# Nanobody mutations at the interface with ThiS

The target was the sulfur carrier protein ThiS from Bacteroidota: MEILLNNKPDKIEGFKKLTVKELLNLKKYTYKMLIVRVNDKTVKSDDYEKTYIKEGDNVAVIHLMTGG

The starting nanobody (VHH) was: QVQLVESGGGSVQAGGSLRLSCAASGQTSKLLLLGWFRQAPGKEREGVAALRVYGGITYYADSVKGRFTVSLDNAKNTVYLQMNSLKPEDTALYYCAAAKKIDDDNPLGLNEDYWGQGTQVTVSA

This is the structural model for those sequences.
């Protein structure tokens, strides 16, 4: 499947859909302070396991830095 | 190439417990689904339990739900099947299997890419 991830096309093999949690683990986005959006809707960490990403979705994963 | 090696089978009385292990080796980085299948004498092979590697979503056959638990130790590349409250009808050859793709419509299906040789579980009345 192909999605838009942080404004770049990204091909994800072996899935017709996957959860936000799967995407974060697959891409190694394991930081504590993340903002995740799927099609301009923010996904809270409690919803990572039950929010699905499918073909053509627009996904943003933003690492929030503290300080500096 | 992926190799799957099962262990932990044996004989147990009804109501007992066993824990099966499946060690995966080789080119495991592309595996997305790990699962357990079984085949009893004179019956067709059936899916028992499966786990999605990156998300932890699990699937169970209705006949084992609430009694069996599938889990994964990523550090050891080992998938486990904890079998509790065993019944004589659980007697079968249990296979570990792995897939490089997810079939959302039938995650316990028989279209896995890699198979182990199986471990025997026998449950006496």
């Amino acid at each position: 499947m192909e999605i838009l991830l942080n404004n770049k096309p990204d091909k994800i093999e072996g899935f017709k859909k996957l959860t936000v949690k799967e995407l974060l683990n697959l891409k190694k986005y394991t930081y504590k302070m993340l903002i995740v959006r799927v099609n301009d809707k923010t996904v809270k960490s409690d919803d990572y396991e039950k929010t699905y990403i499918k073909e053509g979705d627009n996904v943003a994963v933003i690492h929030l830095m503290t300080g500096g | 190439q992926v190799q799957l090696v099962e262990s932990g089978g044996g004989s147990v009385q009804a109501g007992g417990s066993l824990r099966l292990s499946c060690a995966a080796s080789g080119q495991t980085s592309k595996l997305l689904l790990l699962g357990w299948f079984r085949q009893a004498p004179g019956k067709e092979r059936e899916g028992v339990a499966a786990l999605r590697v990156y998300g932890g979503i699990t699937y169970y056959a209705d006949s084992v739900k609430g009694r069996f638990t599938v889990s994964l130790d990523n550090a050891k590349n080992t998938v486990y099947l904890q079998m509790n409250s065993l019944k004589p009808e659980d007697t079968a050859l249990y296979y570990c299997a792995a897939a490089k793709k997810i079939d959302d419509d039938n995650p316990l299906g028989l279209n896995e890419d890699y198979w182990g040789q199986g471990t025997q579980v026998t449950v006496s009345a």

The site on ThiS comprised loop residues E13 to T19, E49 and Y52, and helical residues K21, E22, N25 and L26. Numbering is sequential along each chain and follows no antibody scheme. All structures were computed, not measured, and each effect came from comparing predicted interfaces. The starting nanobody served as the first lead.

## 1. G55→D

G55→D appeared to hurt predicted binding severely. In CDR2, G55 had only grazed target K21 and E22, and the variant could not be placed reliably. A carboxylate near E22 may have been repelled, or the loop may have needed glycine's flexibility.

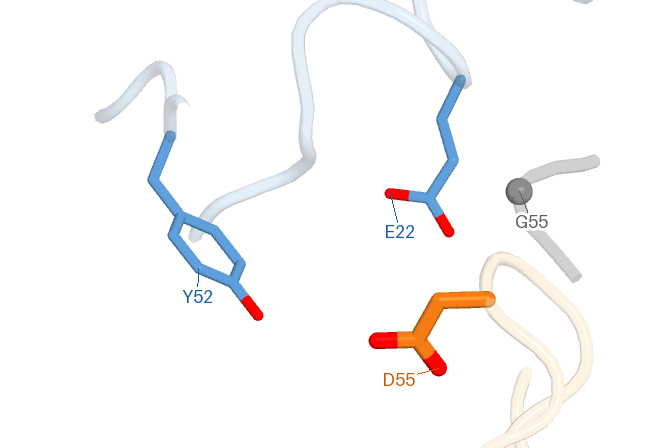
G55→D near target E22 and Y52, with the old side chain in gray, the new one in orange and target residues in blue. Throughout, dashed lines are the polar contacts of just the one model drawn; only those that persist from model to model count as bonds in the text.

## 2. I102→Y

Introducing I102→Y gave much looser predicted binding. This CDR3 isoleucine had packed against target F15 and formed a backbone-to-backbone hydrogen bond with target G14. No dependable binding arrangement emerged with tyrosine, whose larger ring may have fitted poorly beside F15.

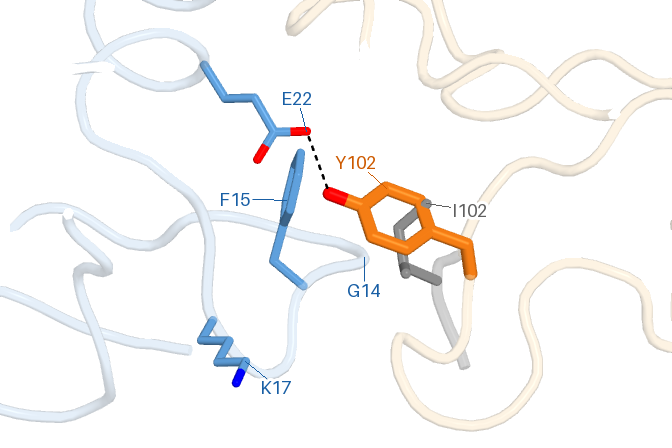
I102→Y with target G14, F15, K17 and E22.

## 3. L32→T/Y54→S

The L32→T/Y54→S variant was predicted to bind far less strongly than the current lead, and its position on ThiS was uncertain. L32, in CDR1, had rested on target G14 and F15. Y54, in CDR2, had covered target E22, N25 and L26, its backbone hydrogen-bonding to N25. Two smaller, polar side chains probably buried less surface, but their effects could not be separated.

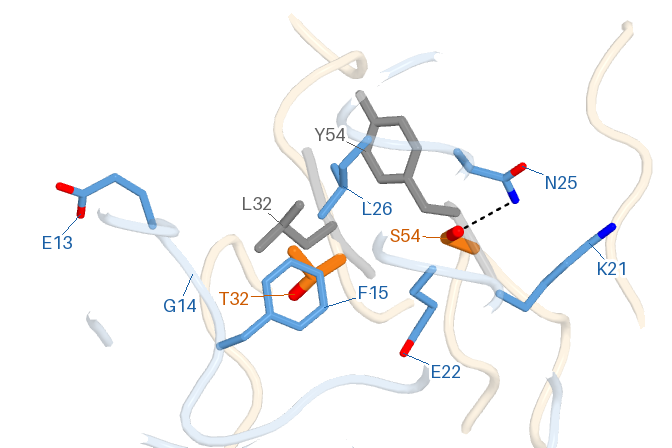
L32→T/Y54→S with target E13 to F15, K21, E22, N25 and L26.

## 4. L32→N

With L32→N in place, the modelled nanobody engaged ThiS less well than the current lead and lacked a well-defined binding mode. A short polar amide was probably a poor substitute for leucine against target G14 and the F15 ring.

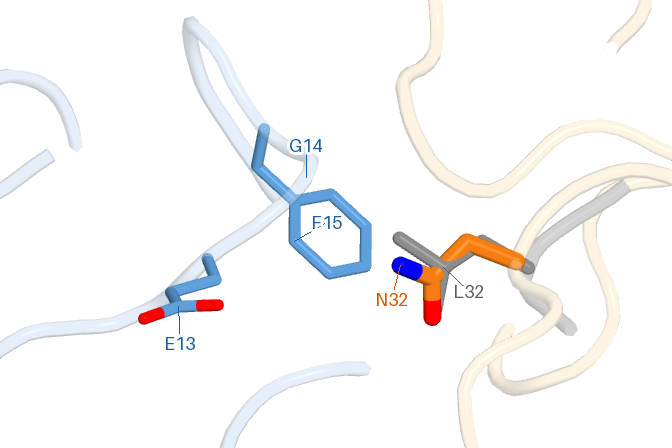
L32→N with target E13, G14 and F15.

## 5. R52→K

R52→K was computed to weaken binding sharply. In CDR2, R52 had formed a salt bridge with target E22 and a hydrogen bond to the backbone of target K17. Lysine preserved the charge but yielded no trustworthy complex. Arginine's longer reach and branched tip may have served both partners better.

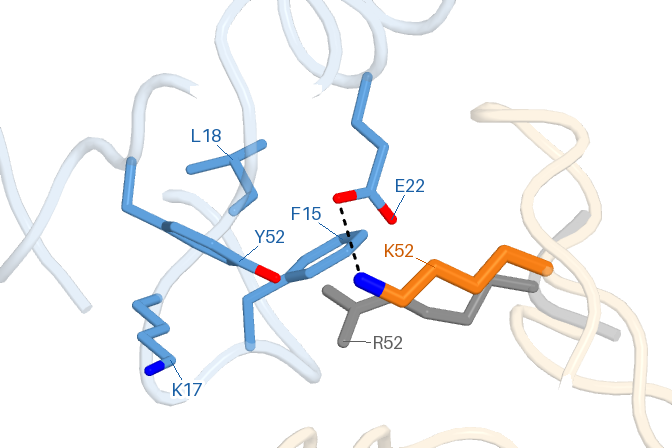
R52→K with target F15, K17, L18, E22 and Y52.

## 6. L32→I

Introducing L32→I loosened predicted binding. Isoleucine lay against target G14 and F15 just as leucine had, so the contacts did not explain the loss. Branching closer to the backbone may have altered the fit.

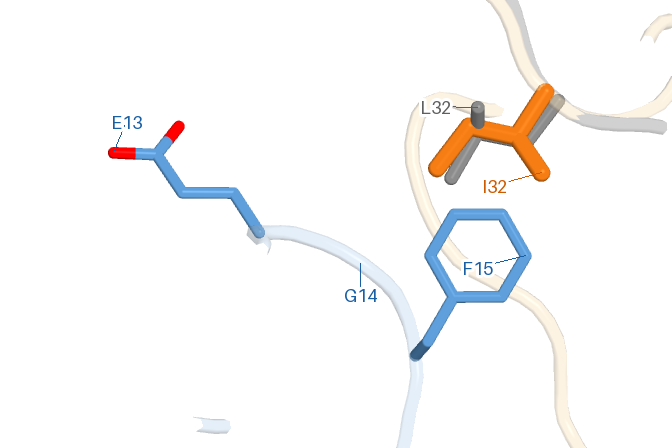
L32→I with target E13, G14 and F15.

## 7. I102→L

The I102→L variant was expected to bind less strongly than the current lead. It retained both the backbone hydrogen bond to target G14 and the packing on F15. With the contacts unchanged, a preference for isoleucine's exact shape could only be inferred.

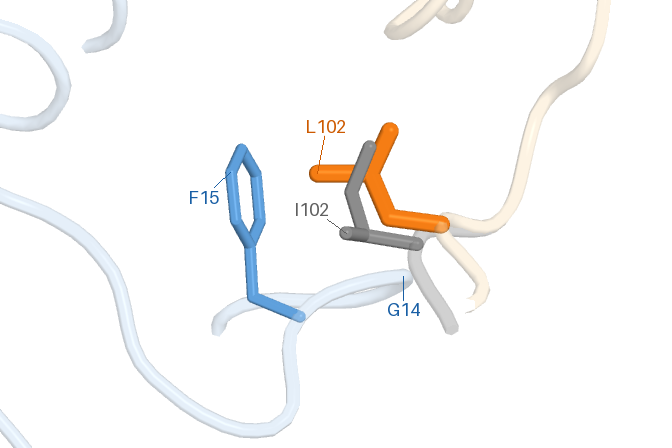
I102→L with target G14 and F15.

## 8. R52→G/D104→E

With R52→G/D104→E in place, predicted engagement was worse than for the current lead. Glycine made no stable contact, giving up arginine's bonds to target K17 and E22. In CDR3, E104 lay against K17 as aspartate had, and nanobody D103 gained a salt bridge with target K16. Losing arginine plausibly outweighed that gain, although neither mutation was isolated. Why this pair fared less badly than R52→K was unclear.

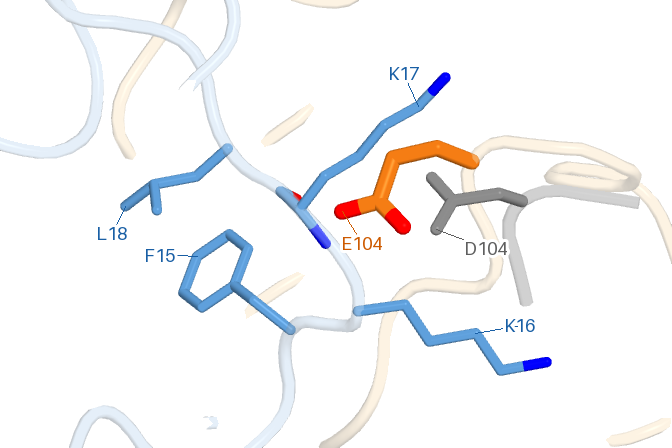
D104→E with target F15, K16, K17 and L18.

## 9. L32→M/D104→N

L32→M/D104→N appeared to damage predicted binding heavily, leaving no reliable placement on ThiS. Methionine changed the shape presented to target G14 and F15, while asparagine removed a negative charge beside target K17. Either or both could have been responsible.

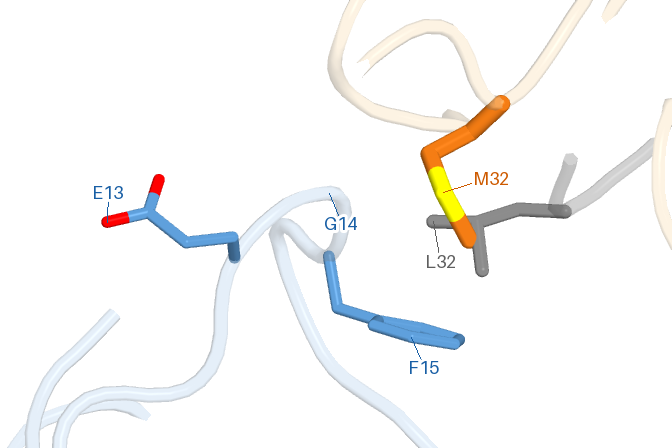
L32→M with target E13, G14 and F15.

## 10. K101→Y

Introducing K101→Y left predicted binding about steady, and the lead was unchanged. Lysine and tyrosine at this CDR3 position both packed on target G14, suggesting that the contact did not depend on a positive charge.

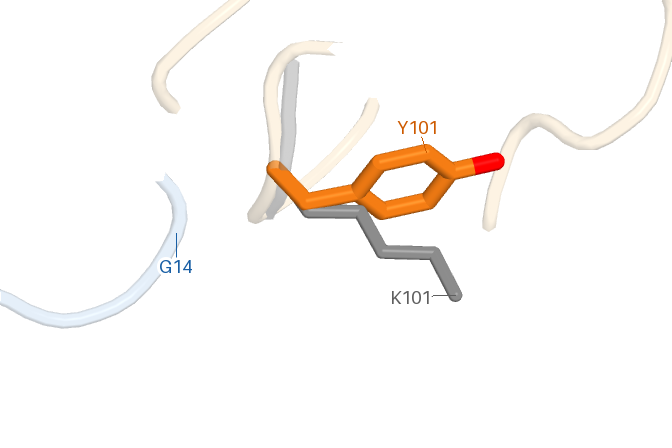
K101→Y with target G14.

## 11. Y54→L/K101→F

The Y54→L/K101→F variant was predicted to bind more strongly and became the current lead. L54 kept the packing on target E22, N25 and L26 and the backbone hydrogen bond to N25, and also reached target F15. F101 lay on target G14, as lysine had. Leucine may have suited the nonpolar F15 and L26 surface, but the gain could not be assigned to either mutation alone.

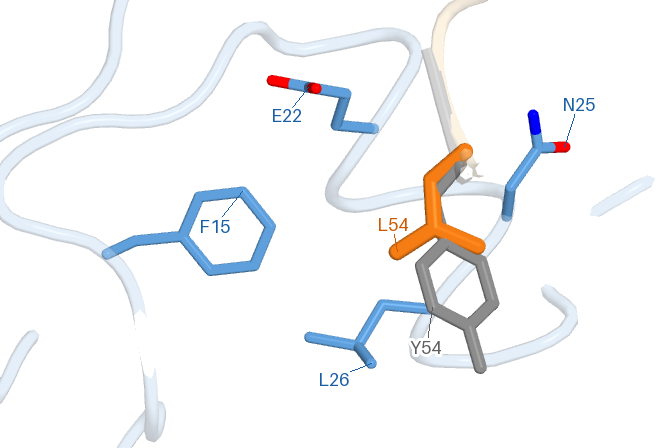
Y54→L with target F15, E22, N25 and L26.

## 12. D104→Y

With D104→Y in place, computed engagement was far worse than for the current lead, and the binding geometry was unresolved. D104 had packed against target K17. Replacing a small acid with a bulky neutral ring may have crowded this spot or weakened attraction to target K16 and K17.

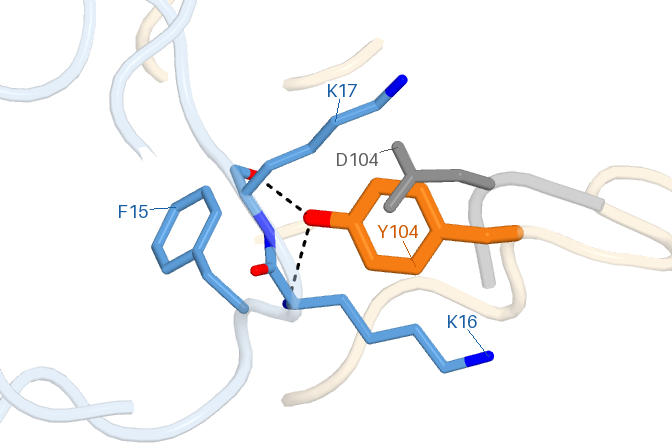
D104→Y with target F15, K16 and K17.

## 13. L32→R

L32→R appeared to help predicted binding and was carried forward. Arginine preserved the packing on target G14 and F15 and added a hydrogen bond to the backbone of target E13. Nanobody F101 also gained contact with target F15 and K16. Arginine's long stem probably stood in for leucine while its tip reached a partner that the shorter side chains could not.

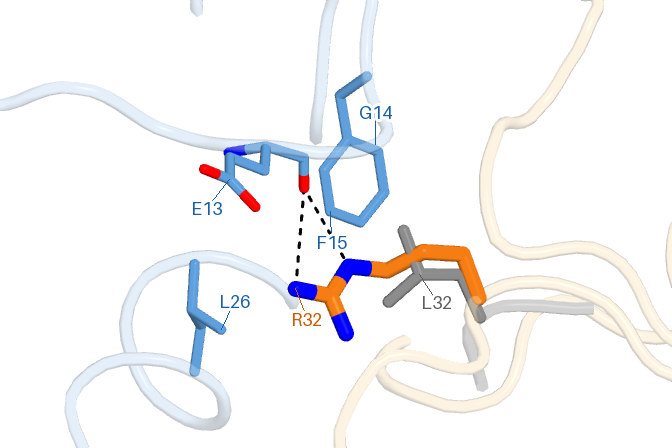
L32→R with target E13, G14, F15 and L26.

## 14. I57→P

Introducing I57→P tightened predicted binding, and this variant became the current lead. In CDR2, I57 had only brushed target T19 and Y52, whereas proline packed against the Y52 ring. The G55 backbone gained a hydrogen bond to T19 and nanobody R52 added packing on target E22, although L54 lost contact with target F15. Proline's rigidity may have settled the loop in a more favorable position.

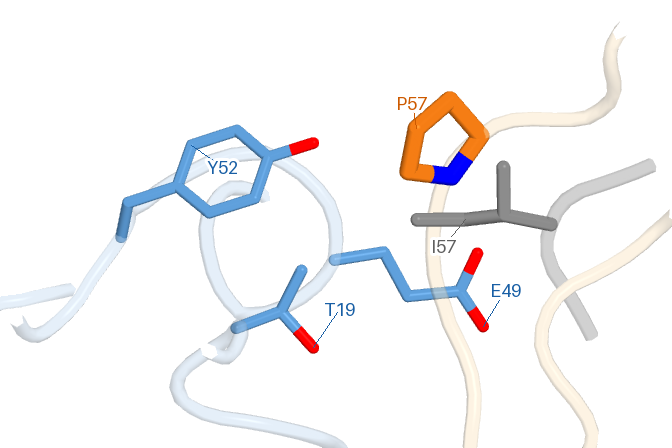
I57→P with target T19, E49 and Y52.

## 15. L54→A

The L54→A variant was modelled as binding less strongly than the current lead and was not kept. Alanine retained contact with target E22 and the backbone hydrogen bond to N25, but no longer packed on N25 or L26. A methyl group was apparently too small to cover this helical surface.

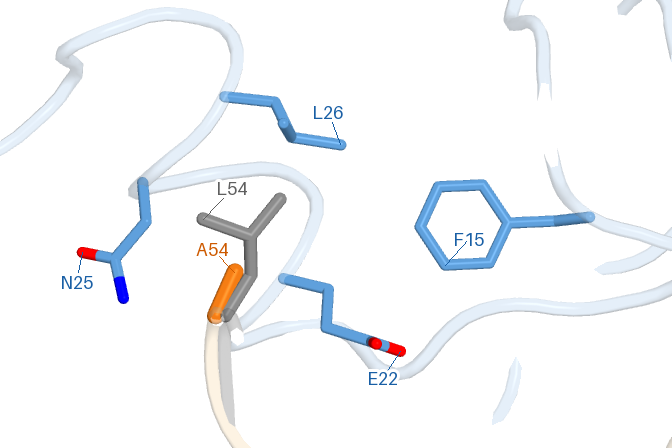
L54→A with target F15, E22, N25 and L26.

## 16. I102→Y

With I102→Y in place, now on the current lead, predicted engagement was again far worse. This time a complex was resolved, with tyrosine keeping the backbone hydrogen bond to target G14 and the packing on F15. Nanobody L54 regained F15 and D104 touched target Y52, but G55 lost its hydrogen bond to target T19. The larger ring may have shifted the interface, though these changes did not clearly account for so large a loss.

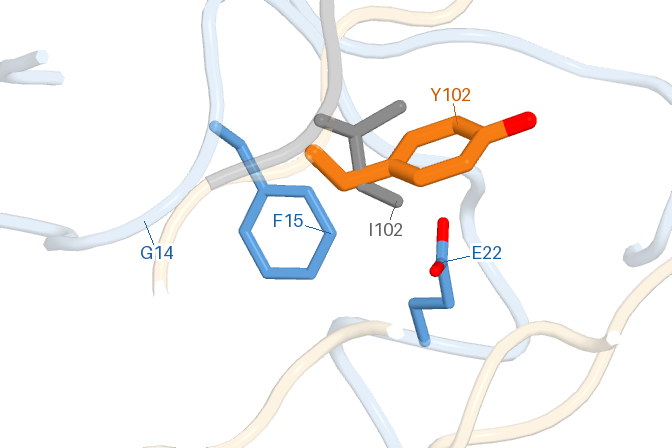
I102→Y with target G14, F15 and E22.

## Final design

Variant 14, carrying L32→R/Y54→L/I57→P/K101→F, was the best overall. It was predicted to bind far better than the starting nanobody, with a confidently modelled interface.

Its sequence was: QVQLVESGGGSVQAGGSLRLSCAASGQTSKLRLLGWFRQAPGKEREGVAALRVLGGPTYYADSVKGRFTVSLDNAKNTVYLQMNSLKPEDTALYYCAAAKFIDDDNPLGLNEDYWGQGTQVTVSA

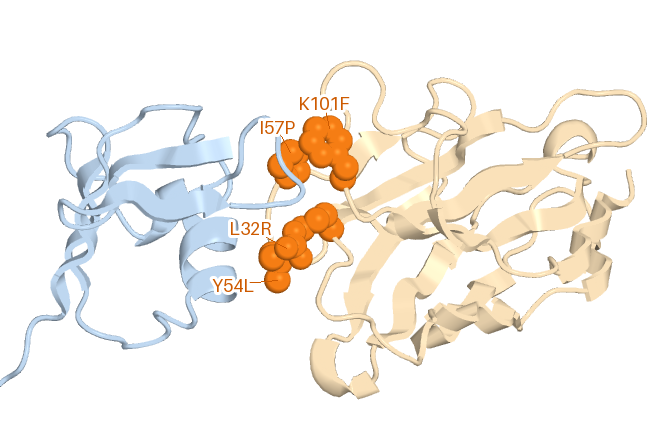
The final complex, with ThiS in pale blue, the nanobody in pale orange and side chains that differ from the start as orange spheres.

## What ThiS wants from a binder

Along the target's E13 to K17 loop, the predictions favored arginine at nanobody position 32, long enough to pack on G14 and F15 and hydrogen-bond to the E13 backbone. They favored isoleucine at 102, pairing its backbone with target G14 and packing on F15, and aspartate at 104 beside target K17. Position 101 tolerated an aromatic ring, with phenylalanine covering target G14 to K16 in the final design.

Around the target helix, the predictions favored arginine at nanobody position 52 to link target K17 and E22, and a side chain large enough at 54, such as leucine, to cover target E22, N25 and L26. Glycine at 55 and proline at 57 completed the interface against target T19 and Y52, respectively.

The predictions argued against aspartate at nanobody position 55, alanine at 54, asparagine at 32 and tyrosine at 102 or 104. Even the conservative mutations L32→I, R52→K and I102→L lowered predicted binding, suggesting that side-chain shape and reach mattered as well as charge and hydrophobicity.